User: Which surface does this nanobody cover on its target, a bacterial DUF433 domain-containing protein?

Target: MSQPLLERITVNPAIFGGKPIIRGRRLAVEHILGMLAAGDTPETILQGYDWLEPADIQACLAFPTRQT

Starting nanobody: QVQLVESGGGSVQAGGSLRLSCAASGRTHILISMAWFRQAPGKERENVAVIDLFYGNTYYAESVKGRFTISRDNAKNTVYLQMNSLKPEDTAVYYCAADNGEYTDPYIEEAYKYWGQGTQVTVSS

Computed backbone of the complex, before any changes:
């Protein structure tokens, strides 16, 4: 399935050296994953980023997070 | 949810130095970039410097390059602006600001959600 979910994750060489970011903005997948690992819930993360959508967090979780 | 408090402002003679501090408290782990802006009397507020809190990249306005340095401590809760070789044109209220990644351009004031109250810097000739 062409998941609109994973299309939310983009790269821009000018932003964080091309690390995976959310919808072209200055928030990386690893920022979200780090917050979840530290015990934040999706709800509390969304409260901190009023432009962020629940599907963005789901996209981060579905994204292959191995970095080279 | 985030509070920013500036300190270190004051009066100096031209050629002098000052170090501004910005202490962040509250839910600081959501912050992506912190910046210094300044507003001189009768002028629009302008960006002076930006630091990316996660990766450490810095940016400086052309008018301050080589004279000002933005940095942070290891705890990432305090950002500094070291201002050397100060000129009367640097006289302004200096504001600390922080963003949460909403905008792709961290050099404009619209990108910043959290602001301090400002600290006065006065440079006399």
């Amino acid at each position: 399935m062409s998941q609109p979910l994973l299309e939310r994750i983009t790269v821009n060489p000018a932003i964080f050296g091309g690390k995976p970011i959310i919808r072209g903005r200055r928030l990386a997948v690893e920022h979200i994953l780090g917050m979840l690992a530290a015990g934040d819930t999706p709800e509390t993360i969304l409260q901190g980023y009023d432009w962020l959508e629940p599907a963005d967090i789901q996209a981060c979780l579905a994204f292959p997070t191995r970095q080279t | 949810q985030v509070q920013l408090v500036e300190s270190g402002g004051g009066s100096v003679q031209a050629g002098g130095s000052l170090r501004l501090s910005c202490a962040a408290s509250g839910r600081t782990h959501i912050l992506i970039s912190m910046a210094w802006f300044r507003q001189a009397p009768g002028k629009e507020r302008e960006n002076v410097a930006v630091i990316d809190l996660f990766y450490g990249n810095t940016y400086y306005a052309e008018s301050v390059k080589g004279r000002f340095t933005i940095s942070r401590d290891n705890a990432k809760n305090t950002v500094y602006l070291q201002m050397n070789s100060l000129k009367p044109e640097d006289t302004a209220v200096y504001y600390c600001a922080a963003d949460n990644g909403e905008y792709t351009d961290p050099y404009i004031e619209e990108a910043y959600k959290y602001w301090g109250q400002g600290t006065q810097v006065t440079v006399s000739s």

Expert: It covers a patch of helices and loops. With each chain numbered sequentially, rather than by antibody convention, the patch includes the target's aromatic F16, Y49 and W51 and charged R26, E30 and D50. The binder's CDR1 reaches Y49, CDR2 lies over F16 and E30, and CDR3 runs from R26 to D50.

Each round makes swaps in the binder and is compared with the template, the best design so far. Every gain, loss or unchanged result, like every structure, is computed rather than measured.

User: What happens in round 1, with P106→E and K113→Y in CDR3?

Expert: Predicted affinity decreases. In the template, P106 rests against target R26 and K113 forms a salt bridge with target D50. Tyrosine cannot keep that charge pair, a possible cause, but the variant has no reliable model to inspect.

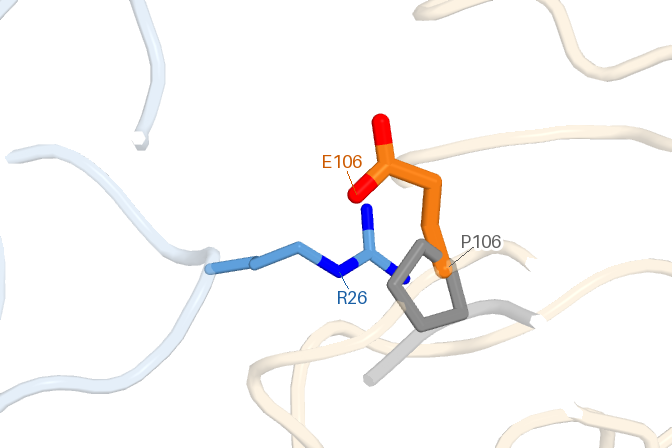
P106→E is shown by target R26, with the old side chain gray, the new one orange and the target blue. Only one of the repeated predictions is pictured each time, with dashes for its possible hydrogen bonds; the description keeps to bonds found in a majority of the models.

User: Round 2 pairs Y55→F in CDR2 with Y103→L in CDR3. How does it fare?

Expert: The modelled interaction gets weaker, and the binder's placement is uncertain. Phenylalanine lacks the hydroxyl suited to Y55's hydrogen bond with target E30. That may matter, although Y103, which only grazes target R26, changes too.

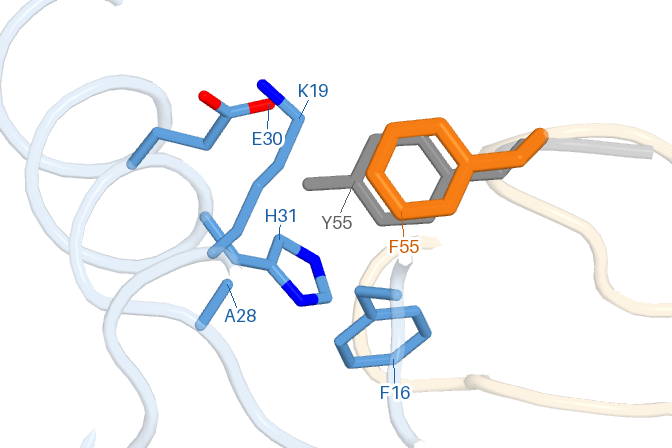
Y55→F is shown with target F16, K19 and E30.

User: And round 3, I32→V in CDR1 with Y55→K?

Expert: This is a predicted loss, with no dependable structure. Valine shortens a side chain that meets target R26, L27 and H31. Lysine removes the ring lying against target F16 and might be repelled by target K19.

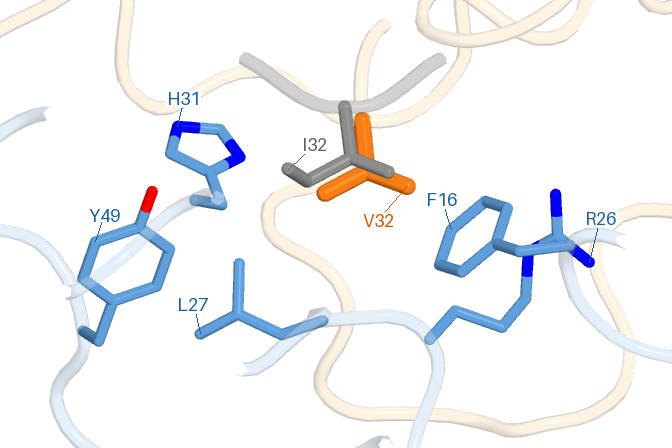
I32→V appears among target R26, L27 and H31.

User: What about I30→L in CDR1 and G101→D in CDR3 for round 4?

Expert: The pair is computed to be unfavorable. The template's backbone hydrogen-bonds to target Y49 at I30 and to target R26 at G101. Altered branching or a side chain in place of glycine could disturb these bonds, but the new geometry is unresolved.

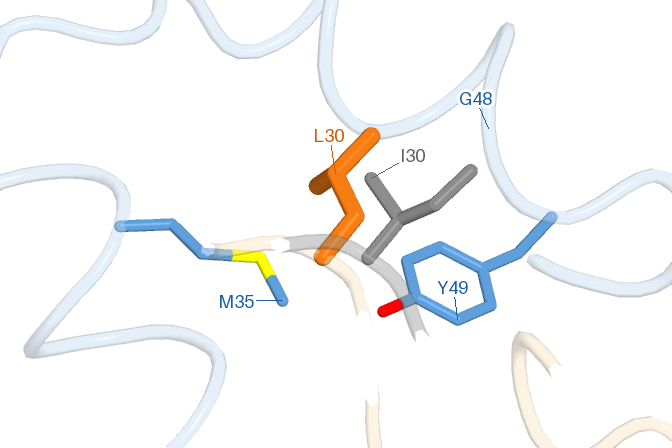
I30→L is drawn beside target M35, G48 and Y49.

User: Round 5 makes N100→S and E102→G in CDR3. What follows?

Expert: Predicted affinity is about the same, so the template stays. Binder N100's hydrogen bond to target G48 goes, as do E102's contacts with target R25 and W51. The binder shifts, and the new residues make backbone hydrogen bonds with target Y49 and R26, perhaps compensating.

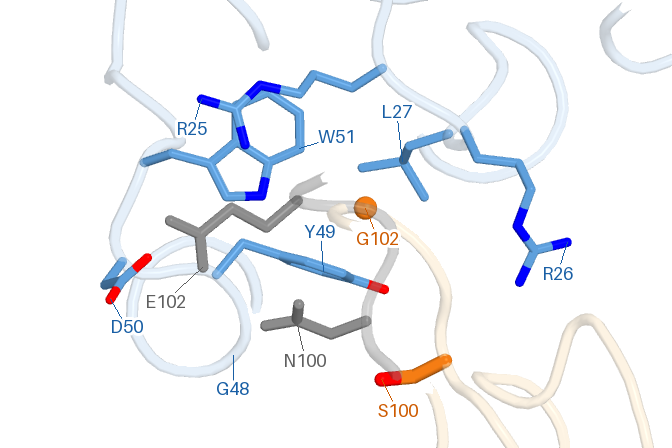
N100→S and E102→G are shown with target R25, R26, G48, Y49 and W51.

User: How does round 6 go, with S33→W in CDR1 and N100→L?

Expert: It is predicted to diminish binding, and no trustworthy arrangement emerges. Tryptophan may crowd target R26, which serine only brushes, while leucine has no amide to hydrogen-bond with the backbone of target G48.

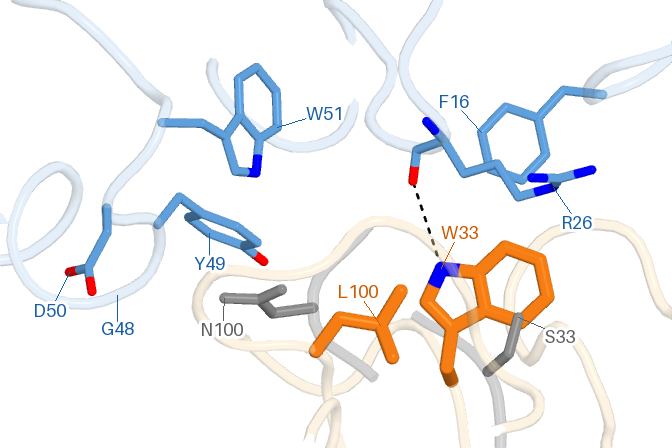
S33→W and N100→L appear near target R26, G48 and Y49.

User: And R27→N in CDR1 with N100→G, in round 7?

Expert: Predicted affinity decreases. Both original residues hydrogen-bond to the target's backbone, R27 at T44 and N100 at G48. The shorter replacements may not reach, though the complex is too uncertain to tell.

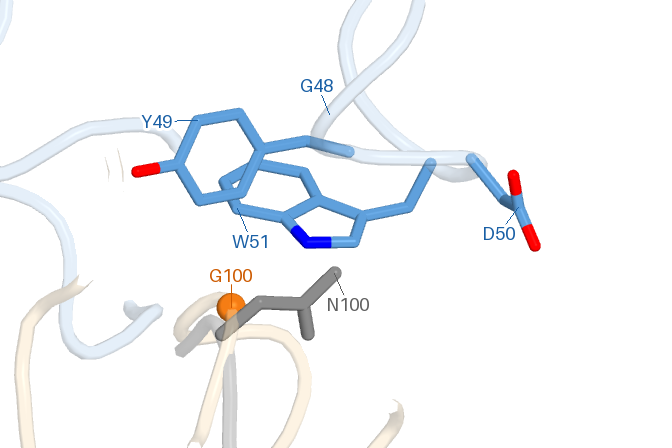
N100→G is shown with target G48, Y49, D50 and W51.

User: What do I30→S and S33→T do in round 8?

Expert: They give a predicted loss, without a settled binding position. Serine offers much less nonpolar surface than I30 lays against target G48 and Y49. Threonine's role near target R26 cannot be separated out.

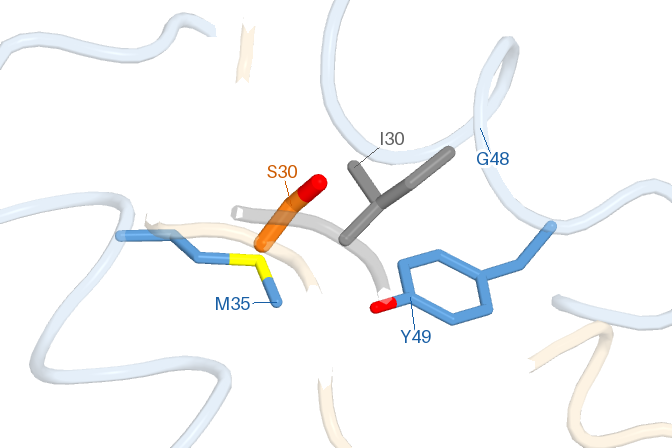
I30→S is drawn with target M35, G48 and Y49.

User: Round 9 combines S33→D with F54→M in CDR2. What is the result?

Expert: Predicted affinity increases greatly, and both swaps enter the template. Where serine hardly reaches target R26, aspartate forms a salt bridge with it. Flexible methionine keeps phenylalanine's contacts with target E30 and H31. The charge pair is a plausible explanation, but neither swap is tested alone.

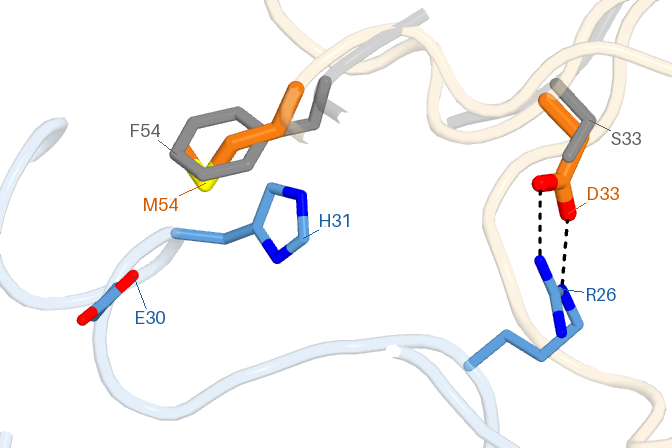
S33→D and F54→M are shown with target R26, E30 and H31.

User: What about Y55→S and N100→L in round 10?

Expert: The modelled interaction gets weaker. Serine still meets target F16 but gives up tyrosine's contact with target K19 and hydrogen bond to target E30. Binder L100 gains a backbone hydrogen bond to target Y49 while binder I30 loses its own, so there seems to be little compensation.

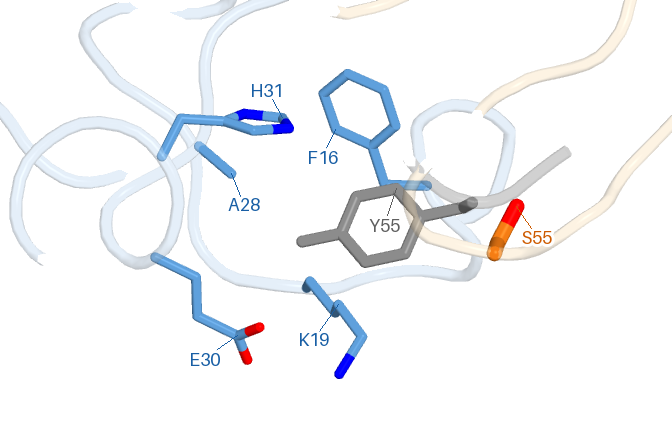
Y55→S appears beside target F16, K19 and E30.

User: And round 11, N100→I with E102→W?

Expert: This is computed to be unfavorable. Contacts with target Y49 and W51 persist, but E102's backbone hydrogen bond to target R25 disappears. Removing a negative charge near target D50 apparently does not offset the cost of these more hydrophobic residues.

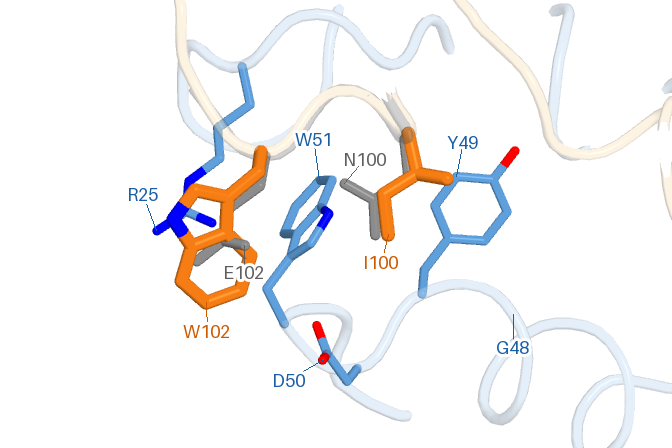
N100→I and E102→W are drawn with target R25, Y49, D50 and W51.

User: Round 12 has R27→Q, plus D52→I in CDR2. How does it compare?

Expert: Predicted binding is essentially unchanged, and neither swap is kept. Glutamine loses arginine's hold on target T44, while isoleucine sits against target F16 as aspartate does. The T44 hydrogen bond may therefore be dispensable here.

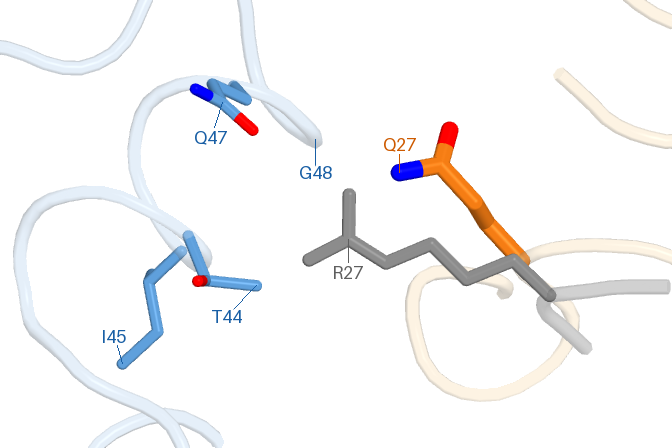
R27→Q is shown near target T44, Q47 and G48.

User: What comes of H29→S in CDR1 and D52→E in round 13?

Expert: The computed effect is neutral, leaving the template as it is. Serine drops histidine's hydrogen bond to target D40, while the longer glutamate adds a salt bridge to target R26. These could cancel, or both could be minor.

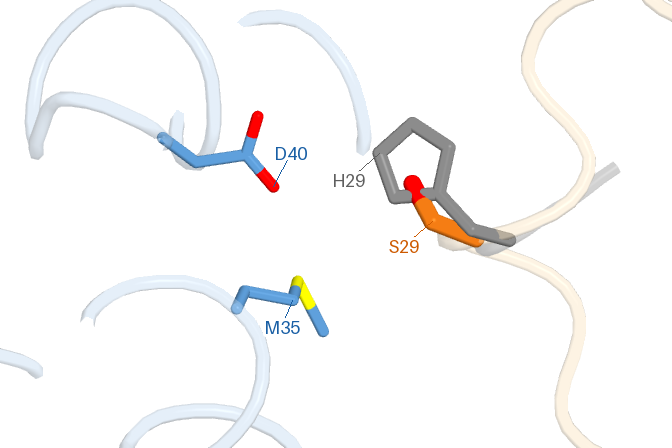
H29→S appears with target M35 and D40.

User: And I30→L with I32→L, in round 14?

Expert: Predicted affinity decreases. Binder L30 preserves isoleucine's contacts, whereas L32 trades target R26 for target Y49. Leucine matches isoleucine in size, so the position of the branch probably matters at one site or both.

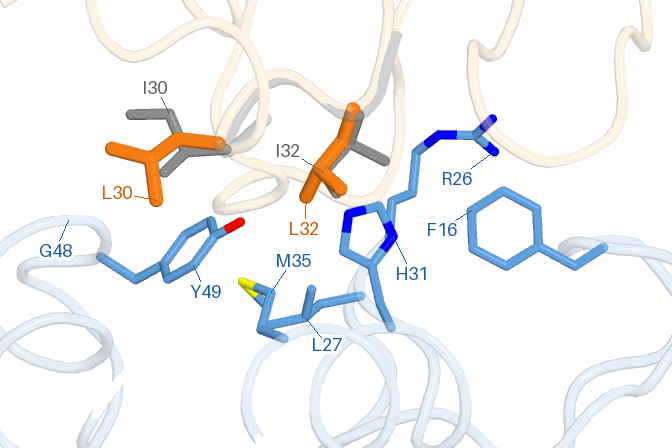
I30→L and I32→L are shown among target R26, L27, H31, G48 and Y49.

User: Round 15 makes P106→I and E110→K in CDR3. What happens?

Expert: The pair is predicted to boost binding and joins the template. Isoleucine lies against target R26 as proline does, and position 110 has no lasting target contact either way. Binder I32 gains contact with target F16 and N100 a backbone hydrogen bond to target W51, while E102 loses its bond to target R25. Replacing rigid proline may let the loop resettle, though the charge reversal could also contribute.

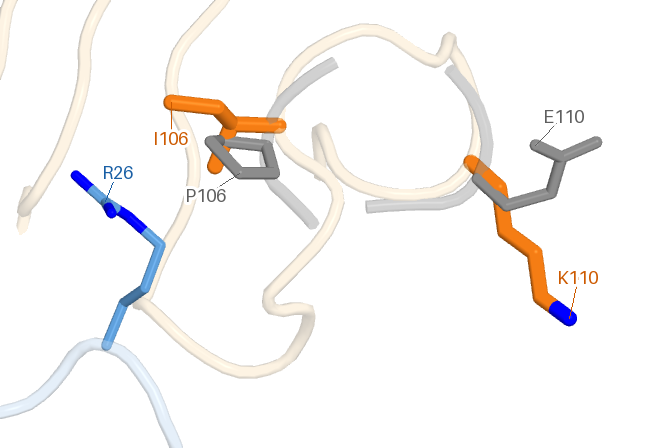
P106→I and E110→K are drawn with target R26.

User: What about H29→S together with I32→V in round 16?

Expert: The modelled interaction gets stronger, making this the template. Serine exchanges contacts with target M35 and D40 for a backbone hydrogen bond to target H31. Valine keeps only target R26 among isoleucine's neighbours, so the contacts explain the gain poorly. Both swaps appear earlier without a gain, suggesting that context matters.

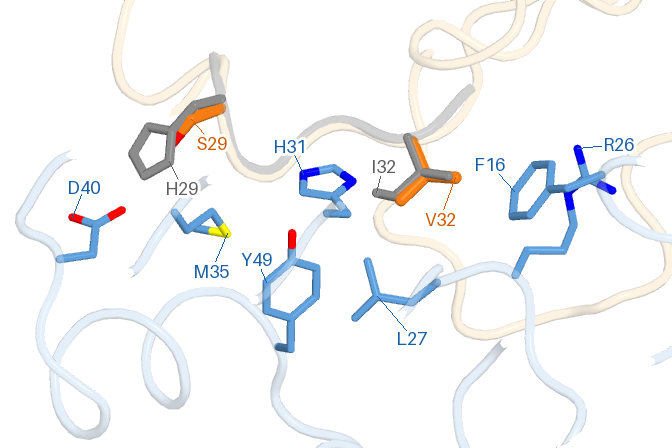
H29→S and I32→V appear with target R26, H31, M35 and D40.

User: How do Y55→V and G101→L fare in round 17?

Expert: They bring a large predicted loss. Valine retains target F16 and K19 but loses target A28 and the E30 hydrogen bond. Leucine loses glycine's backbone bond to target R26, perhaps because the loop cannot accommodate a side chain there.

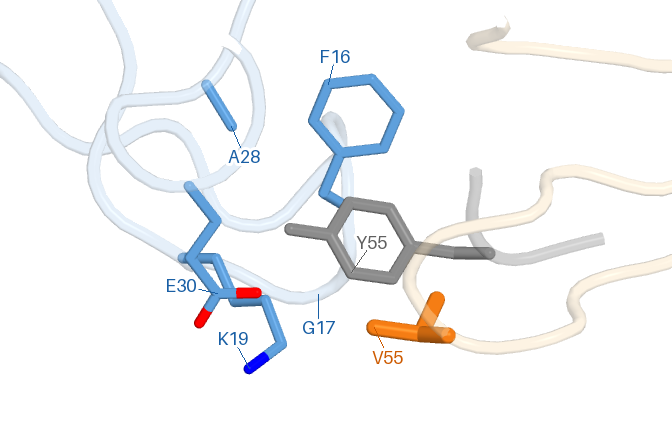
Y55→V is shown beside target F16, K19, A28 and E30.

User: And round 18, I30→V with Y103→P?

Expert: Predicted affinity decreases sharply. Valine keeps the contacts with target G48 and Y49, and position 103 still only skims target R26, so local contacts do not explain it. Proline may distort CDR3, and binder S29 also loses its bond to target H31.

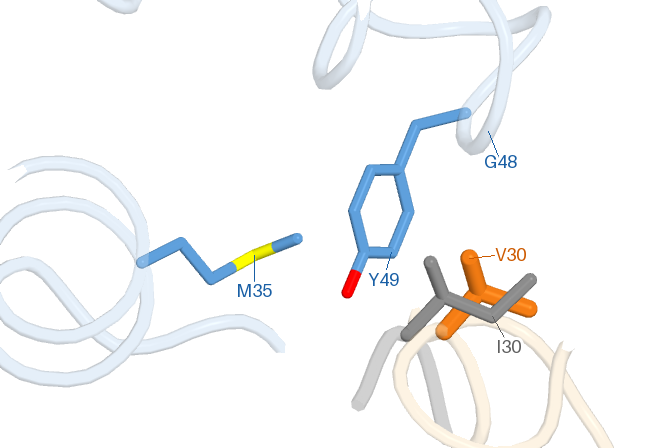
I30→V is drawn near target M35, G48 and Y49.

User: Round 19 pairs D52→F with T104→Y in CDR3. What is the outcome?

Expert: It is computed to be strongly unfavorable. Tyrosine makes firmer contact with target I15 than threonine does, but phenylalanine loses aspartate's contact with target F16, and binder N100's bond to target W51 goes. Position 52 appears to tolerate isoleucine and glutamate, so the ring may be too bulky, although either swap could be responsible.

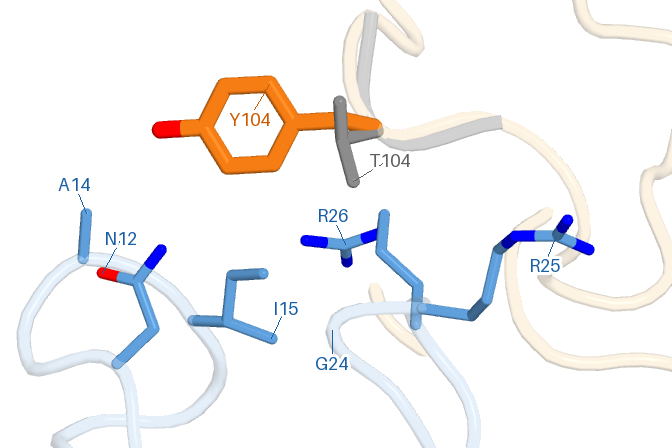
T104→Y appears with target I15, G24, R25 and R26.

User: Which design is best overall?

Expert: The round 16 template, whose predicted affinity is far above the starting design's. It carries H29→S, I32→V, S33→D, F54→M, P106→I and E110→K.

Its sequence: QVQLVESGGGSVQAGGSLRLSCAASGRTSILVDMAWFRQAPGKERENVAVIDLMYGNTYYAESVKGRFTISRDNAKNTVYLQMNSLKPEDTAVYYCAADNGEYTDIYIEKAYKYWGQGTQVTVSS

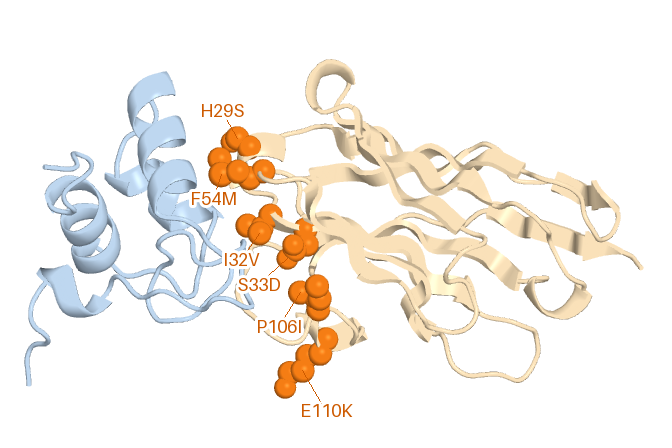
The whole final complex shows the target in pale blue and the binder in pale orange, with side chains that differ from the start as orange spheres.

User: So what does this target want from a binder?

Expert: The predictions favor surrounding target R26 with a negative charge at binder position 33, branched nonpolar side chains at 32 and 106, and glycine's backbone at 101. In CDR2 they favor tyrosine at 55, whose ring meets target F16 and K19 and whose hydroxyl suits target E30, alongside methionine at 54 against target E30 and H31.

Along target G48 to W51, the favored design keeps isoleucine at 30 for packing, asparagine at 100 for hydrogen bonding and lysine at 113 to pair with target D50. A small serine serves at binder position 29.

The predictions argue against replacing binder Y55 or G101, and against large rings at 33 or 52, hydrophobic residues at 100 and proline at 103. Because the swaps all come in pairs, each single-position preference remains an inference.